The target is a PBP domain-containing protein from Alteromonadaceae.

Target sequence: MIREVKRISKSGWLLGIALCCSVILPLRAQEVVSEVQVIVSDSINLDELSAAQLRRIFTMRQRQWPSGEPIKVYVLPNQDPLHQHFTKSQLSMFPYQLERLWNKLVYSGLSERPLEVYSQDQMLKAIGATPGAIGYLSKEIVLEGRGVKKLSVVKGDSHD

Starting minibinder sequence: MESEIEYLRKEIERLIKEIEKEVYDEDLAELYDDIVENYEDFKENEENNEEDYEEFLEILKRVLKKVKQ

Modelled complex:
């Protein structure tokens, strides 16, 4: 009897089309969020922080550098995508959880809120002009070395 | 289904217990205490959806990976 022999050839053509579609799919929607660099005033005589020290500083639990100089913590607004990335990736918490920690310390009289800036340009300028300042920027931003330097965050974050 | 949030809660709680097992100094104890408190606050926020739960889980996976090295 007859073989419906050509059923298979149509499948091969459709597979070629599927490959083209899969090449398109991994495009723009998966753009990596900007990496974050921690920056400090040049007045700070440190090159590195541990992840634990970074958390204590940005939760406002540590208010002085080892030298005794006051730490001036600068942050972007809670809704800023870089701030959200920083808090999740470097502090291991959501931005609203960090806000609650600040409010607890302020309410109990134990600490202050960080200083808020409204752009990465303002962040760079504020830290460069303020002795004892710390903040963060996208790694894409080139530091001009004018009163600021990058800190390395070590221990578990030193690779990759 | 709403049971997906229940699965995510169980997984988060399992990872919190795994992180607790890795606590060997004061720095890790401080991190662990923050995680526990943050999760309690997270659970009480009824506005958190399935995507928020997935994101909390990813944060914990990242923490566990770092503390186990």

All structures and changes in binding described here are computed predictions, and none has been checked by measurement.

In round one, the binder is altered by E30R, L31V, E37D and N38D, and its predicted grip is greatly loosened. The model cannot place this variant reliably. In the starting design, the binder's second helix pairs E30 with the target's R56 and E37 with K104, rests L31 against R55, and hydrogen-bonds N38 to the backbone of Q97. Putting arginine opposite R56 looks costly, but any of the edits could contribute. The starting design remains our reference, the best design so far.

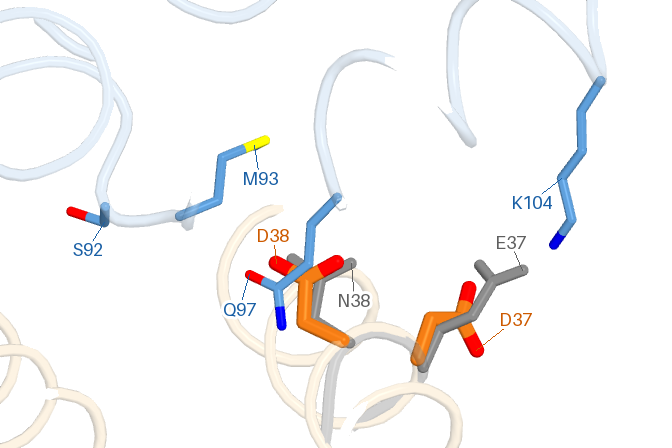
N38D and E37D on the earlier pose near target S92, M93, Q97 and K104, with old side chains gray, new ones orange and target residues blue. These views use one predicted model apiece and draw its polar contacts as dashes; the text goes by what most predictions agree on, which may be fewer bonds.

Round two brings D41E, N48S, K66A and Q69E. Judged against the reference, the modelled hold is neither firmer nor looser. On helix two, the longer E41 keeps the salt bridge to the target's R100 and also reaches Y96. The other positions had only glancing contacts and gain nothing substantial. The binder shifts its pose, and we keep the reference.

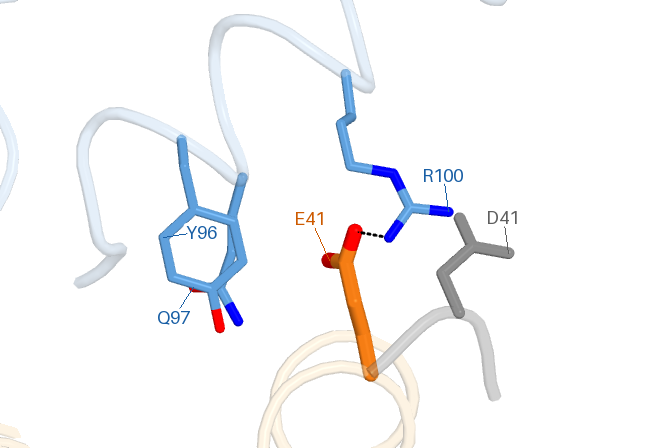
D41E beside target Y96, Q97 and R100.

If we apply E11Q, E40K, D52T and E55D in round three, predicted binding goes up. Binder positions 11 and 40 make no lasting target contact, and T52 only grazes the target's F94, as aspartate did. On helix three, D55 keeps the salt bridge to K88 and the contact with F94, though it no longer lies against K88. The binder's R62 now settles against S89. These small differences don't clearly explain the gain, and all four edits go forward as the new reference.

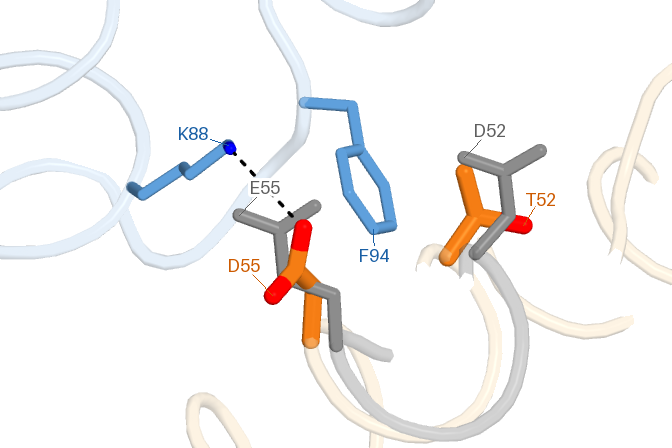
E55D and D52T near target K88 and F94.

In round four, I35Q with I59M pushes computed binding downward. The binder's I59, on helix three, sat against the target's K88, S92 and F94. Methionine trades K88 for M93, and both the D55–K88 salt bridge and the R62–S89 contact disappear. Q35 adds just a brush with S92. Branched isoleucine may seat this helix better than flexible methionine, though the edits aren't separated. We drop both.

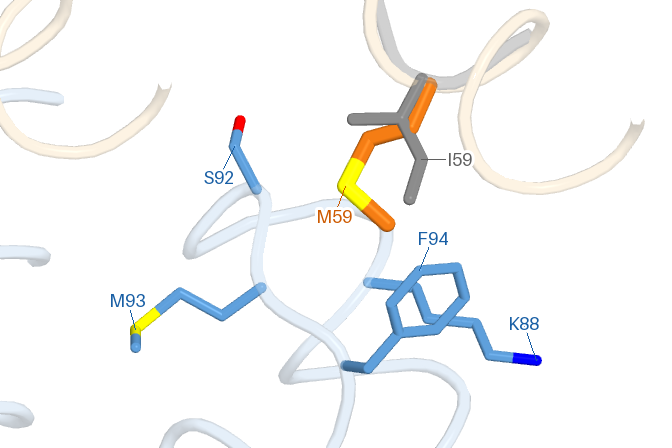
I59M among target K88, S92, M93 and F94, with the old binder laid onto the new pose.

Round five, with E30S, D41L, N45R and Q69M, leaves a much weaker predicted binder with no trustworthy placement. The edits remove the acids that paired with the target's R56 and R100, and put a positive charge near Y96. They also replace the terminal Q69, which in this reference hydrogen-bonds to the backbone of K155. Losing charge complementarity is a plausible cause, and the reference stands.

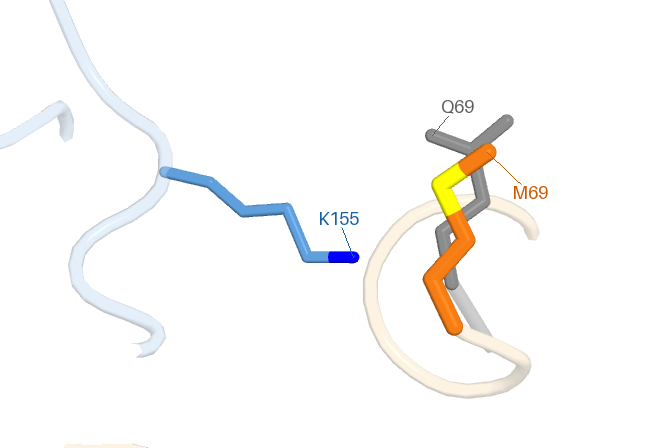
Q69M on the earlier pose, beside target K155.

For round six, the binder is altered by N45D and I59M, and its modelled grip loosens sharply. Its position on the target becomes uncertain. The loop residue N45 only skimmed the target's Y96, whereas I59 was central. Methionine at 59 has now accompanied two losses, although the larger drop here suggests the partner edits matter too. Neither edit is kept.

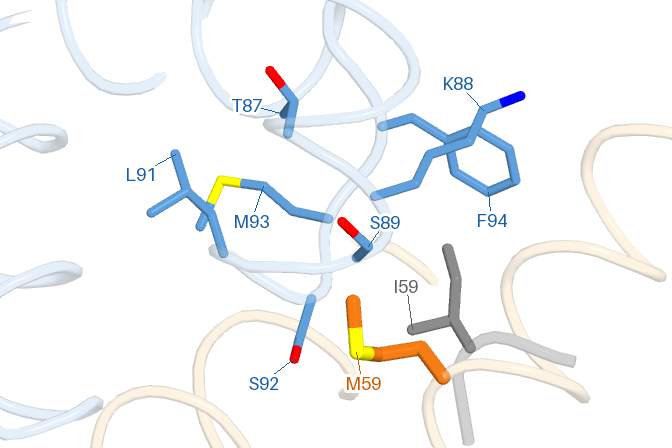
I59M on the earlier pose, near target K88, S92, M93 and F94.

Round seven tries F42A and R62Q. Against the reference, the predicted hold is far looser, and no dependable complex emerges. The binder's F42, on helix two, lay against the target's F94, and alanine offers little to replace that ring. Glutamine also shortens the side chain that met S89. Uncovering F94 is a likely cost, and we set the pair aside.

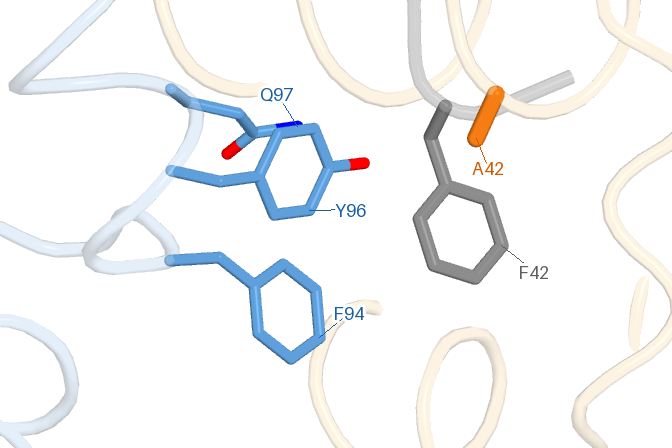
F42A on the earlier pose, near target F94, Y96 and Q97.

If K43V and F56R are applied in round eight, computed binding goes steeply down. The model finds no convincing arrangement. The binder's K43 had no regular target partner, but F56 met the target's F94 from helix three. Arginine brings a charge into that nonpolar cluster, on a target already rich in positive residues, making it the likelier culprit. The reference is unchanged.

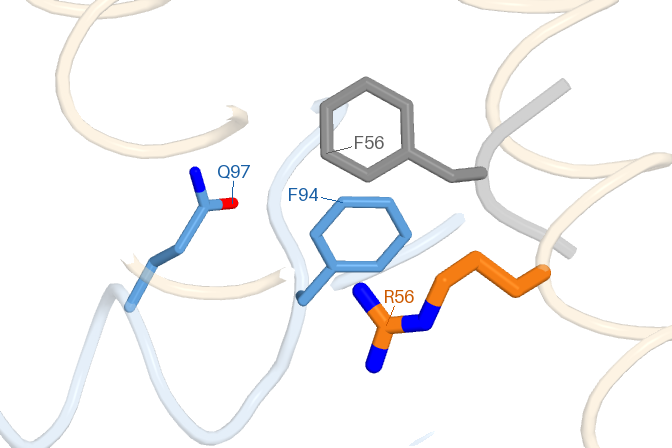
F56R near target F94 and Q97.

In round nine, D25W, N45M, N48A and R62I push predicted binding far downward, leaving the pose unresolved. Of the binder's loop residues here, D25 had no stable contact, while N45 and N48 just grazed the target's Y96. Only R62 had a real partner, S89. Every replacement is more hydrophobic, but those sparse contacts don't explain so large a loss. We discard the set.

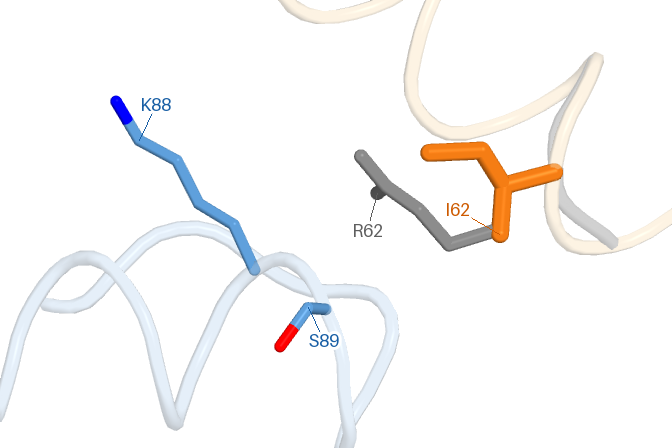
R62I on the earlier pose, near target K88 and S89.

Round ten combines N38F, F42Y, N48Y and Q69L, leaving a far weaker modelled binder that cannot be placed with confidence. Phenylalanine and leucine cannot make the side-chain hydrogen bonds that N38 and Q69 offer the target's backbone at Q97 and K155. Tyrosine adds a hydroxyl beside F94 at position 42, and bulk near Y96 at 48. Lost bonds and crowding could both contribute, and nothing carries forward.

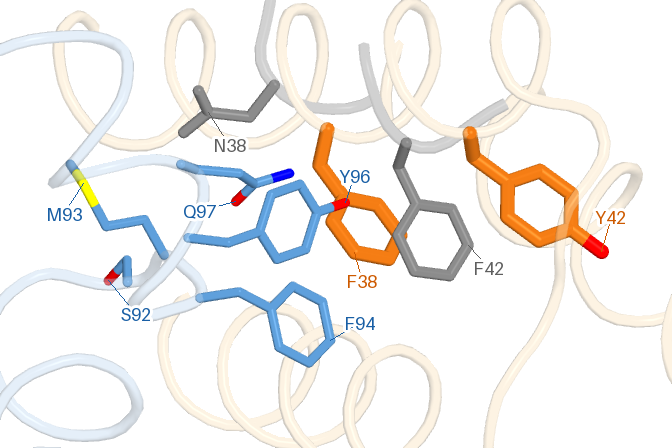
N38F and F42Y on the earlier pose, near target F94, Y96 and Q97.

In round eleven, the binder is altered by L31Q and V63L, and its predicted grip slackens greatly. Again the pose is unreliable. L31 lay along the target's R55, whose long carbon stem can suit a nonpolar neighbour better than an amide. V63, on helix three, was in only faint contact with S92, and leucine might crowd the binder's own core. We stay with the reference.

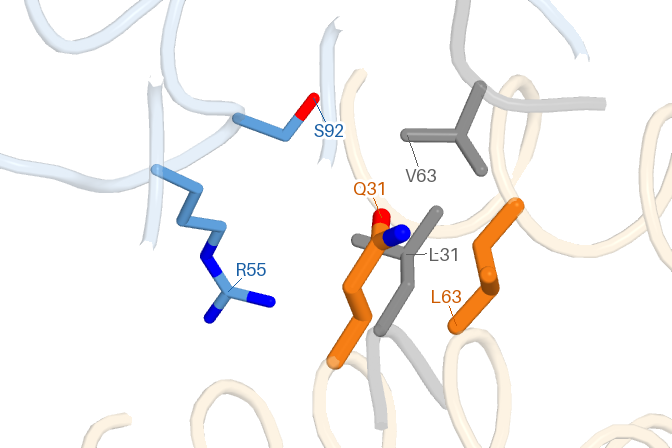
L31Q and V63L near target R55 and S92.

Round twelve makes F42V and R62D. Compared with the reference, the computed hold is looser. V42 still meets the target's F94, while D62 hardly reaches S89. New contacts, a salt bridge from the binder's E30 to R61 and T52 against F94, don't compensate. The loss is milder than in round seven, perhaps because valine covers F94 better than alanine, though position 62 differs too. We keep neither edit.

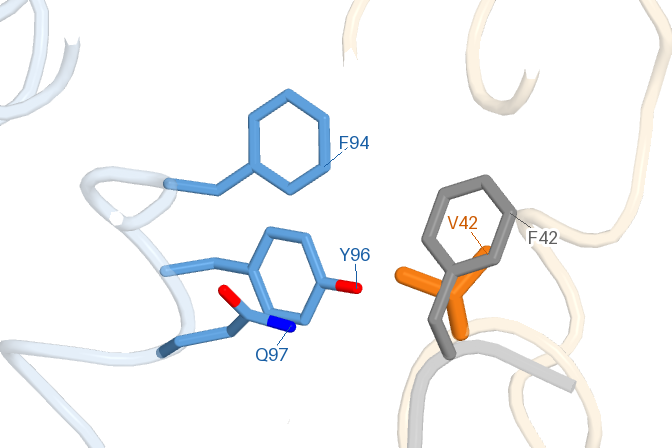
F42V near target F94, Y96 and Q97, with the old binder laid onto the new pose.

If we apply F42A and I59M together in round thirteen, predicted binding goes down heavily and the placement is doubtful. The two original residues approached the target's F94 from different helices. Changing both plausibly dismantles the pocket around that ring, in keeping with the earlier rounds containing either edit. The reference holds.

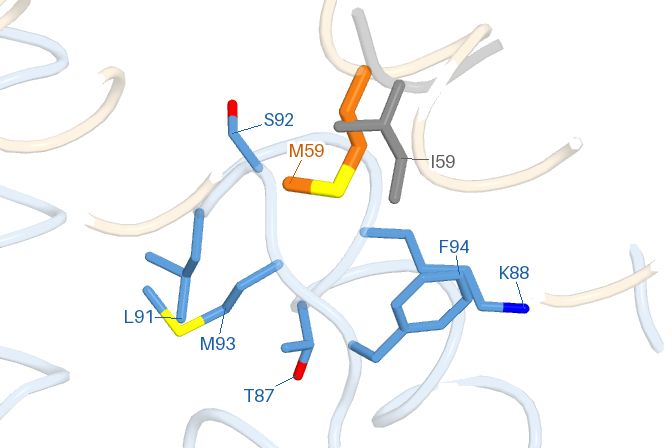
I59M on the earlier pose, near target K88, S92, M93 and F94.

In round fourteen, N38L with Q69R pushes modelled binding strongly downward, with no credible pose. Leucine is close to asparagine in size but cannot hydrogen-bond to the target's Q97 backbone. Arginine at the binder's end places a positive charge beside K155. Aspartate, phenylalanine and leucine at 38 all lack asparagine's side-chain donor, which may explain their shared fate, though none came alone. This pair is dropped.

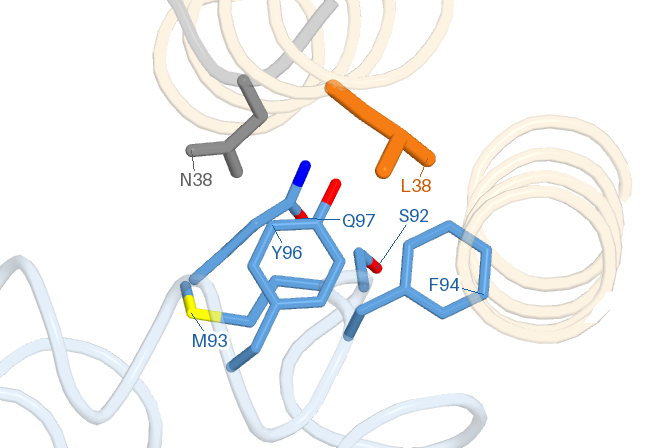
N38L on the earlier pose, near target F94, Y96 and Q97.

Round fifteen, with D41L, N45Y, F56H and K66Y, leaves a much weaker binder in the prediction, and its location is unsettled. D41 had paired with the target's R100, and K66, on helix three, had hydrogen-bonded to the backbone of S89. Histidine makes the partner of F94 more polar, and tyrosine enlarges the loop near Y96. We cannot apportion the loss, and we retain the reference.

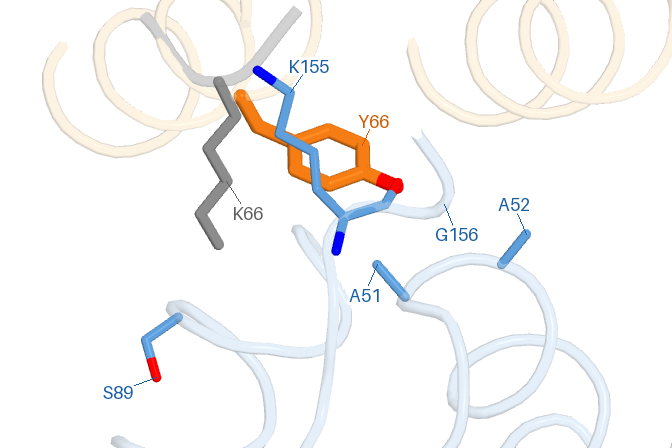
K66Y on the earlier pose, near target A52, S89 and K155.

For round sixteen, the binder is altered by L28E, I35L, D55E and R62F, and its computed grip is much loosened. The pose shifts, yet E55 keeps the contacts with the target's K88 and F94, and the binder's E30 gains a salt bridge to R61. F62 only brushes S89. Positions 28 and 35 stay off the interface, so the contacts explain little, although a charge at 28 might disturb the binder's own fold. The set is discarded.

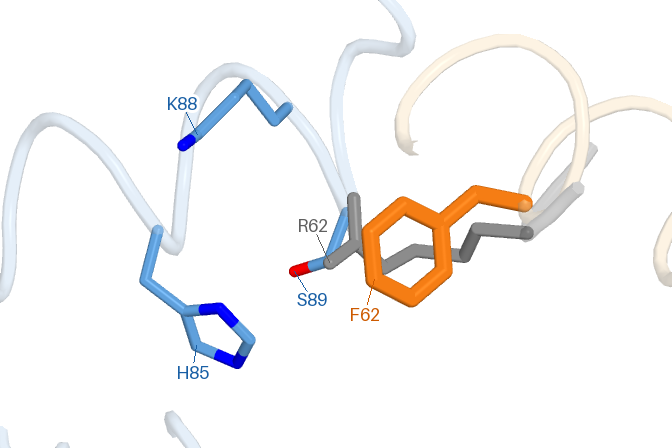
R62F near target H85, K88 and S89, with the old binder laid onto the new pose.

Round seventeen tests I59V and V63Y. Beside the reference, the predicted hold is far looser and the docking uncertain. Valine trims the side chain spanning the target's K88, S92 and F94, while tyrosine adds a large ring one turn along, near S92. A gap next to a bulge could unseat helix three, so the fit at 59 may need more than branching alone. The reference stays.

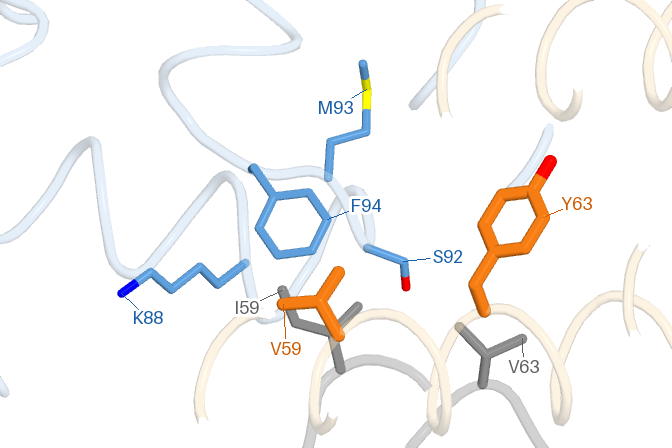
I59V and V63Y near target K88, S92, M93 and F94.

If D41I and D55E are applied in round eighteen, predicted binding goes up. I41 gives up the salt bridge to the target's R100 but lies against Y96, Q97 and R100, and the binder's E44 takes over the charge pairing. N45 closes on Y96 and E30 on R61, while R62 leaves S89. E55, the starting residue restored, makes the same contacts as D55. Position 41 thus seems the likelier source of the gain, though it isn't isolated. Leucine there appeared in two losses, but always with three other edits. Both edits enter the new reference.

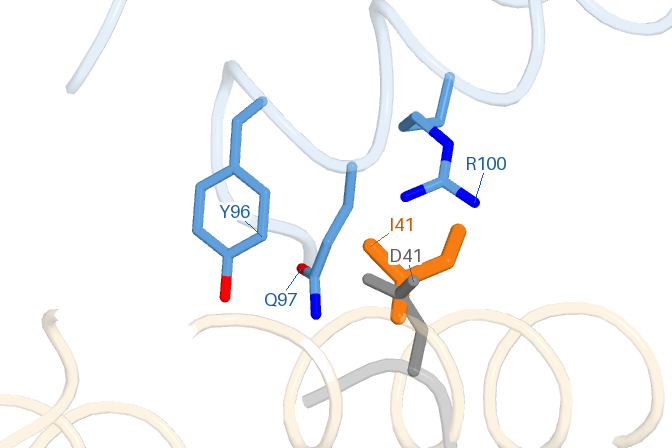
D41I beside target Y96, Q97 and R100.

That reference is the best design overall, carrying E11Q, E40K, D41I and D52T relative to the start. It is predicted to bind far better than the starting design, with a confidently modelled interface.

Final sequence: MESEIEYLRKQIERLIKEIEKEVYDEDLAELYDDIVENYKIFKENEENNEETYEEFLEILKRVLKKVKQ

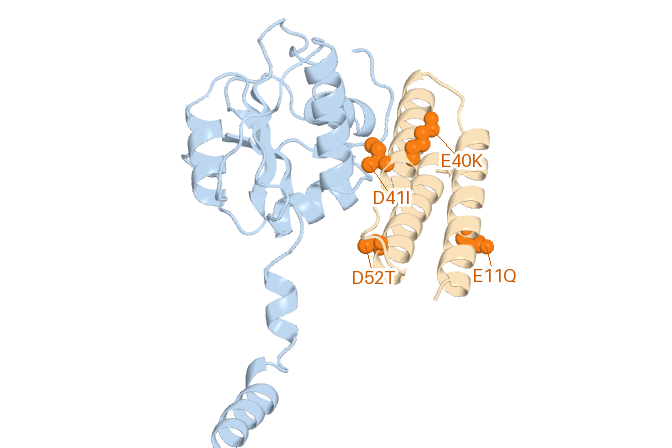
The final complex, with the target pale blue, the binder pale orange and side chains that differ from the start as orange spheres.

So what does this target want? The predictions favor a nonpolar pocket around its F94, built from the binder's F42, F56 and I59. Around that, they favor acids facing positive residues: D27 and E30 at R56, D34 at R61, E44 at R100, and either glutamate or aspartate at binder position 55 for K88. They also favor leucine at 31 against R55 and asparagine at 38 for the Q97 backbone. Position 41 accepts an acid, but the best design has isoleucine there, covering Y96, Q97 and R100 while E44 supplies the charge.

The predictions argue against shrinking the residues around F94 or making them polar, against methionine or valine at 59, against removing the hydrogen-bond donor at 38, and against placing positive charges opposite the target's own. Since every round combined edits, each of these preferences is an inference from the pattern across variants.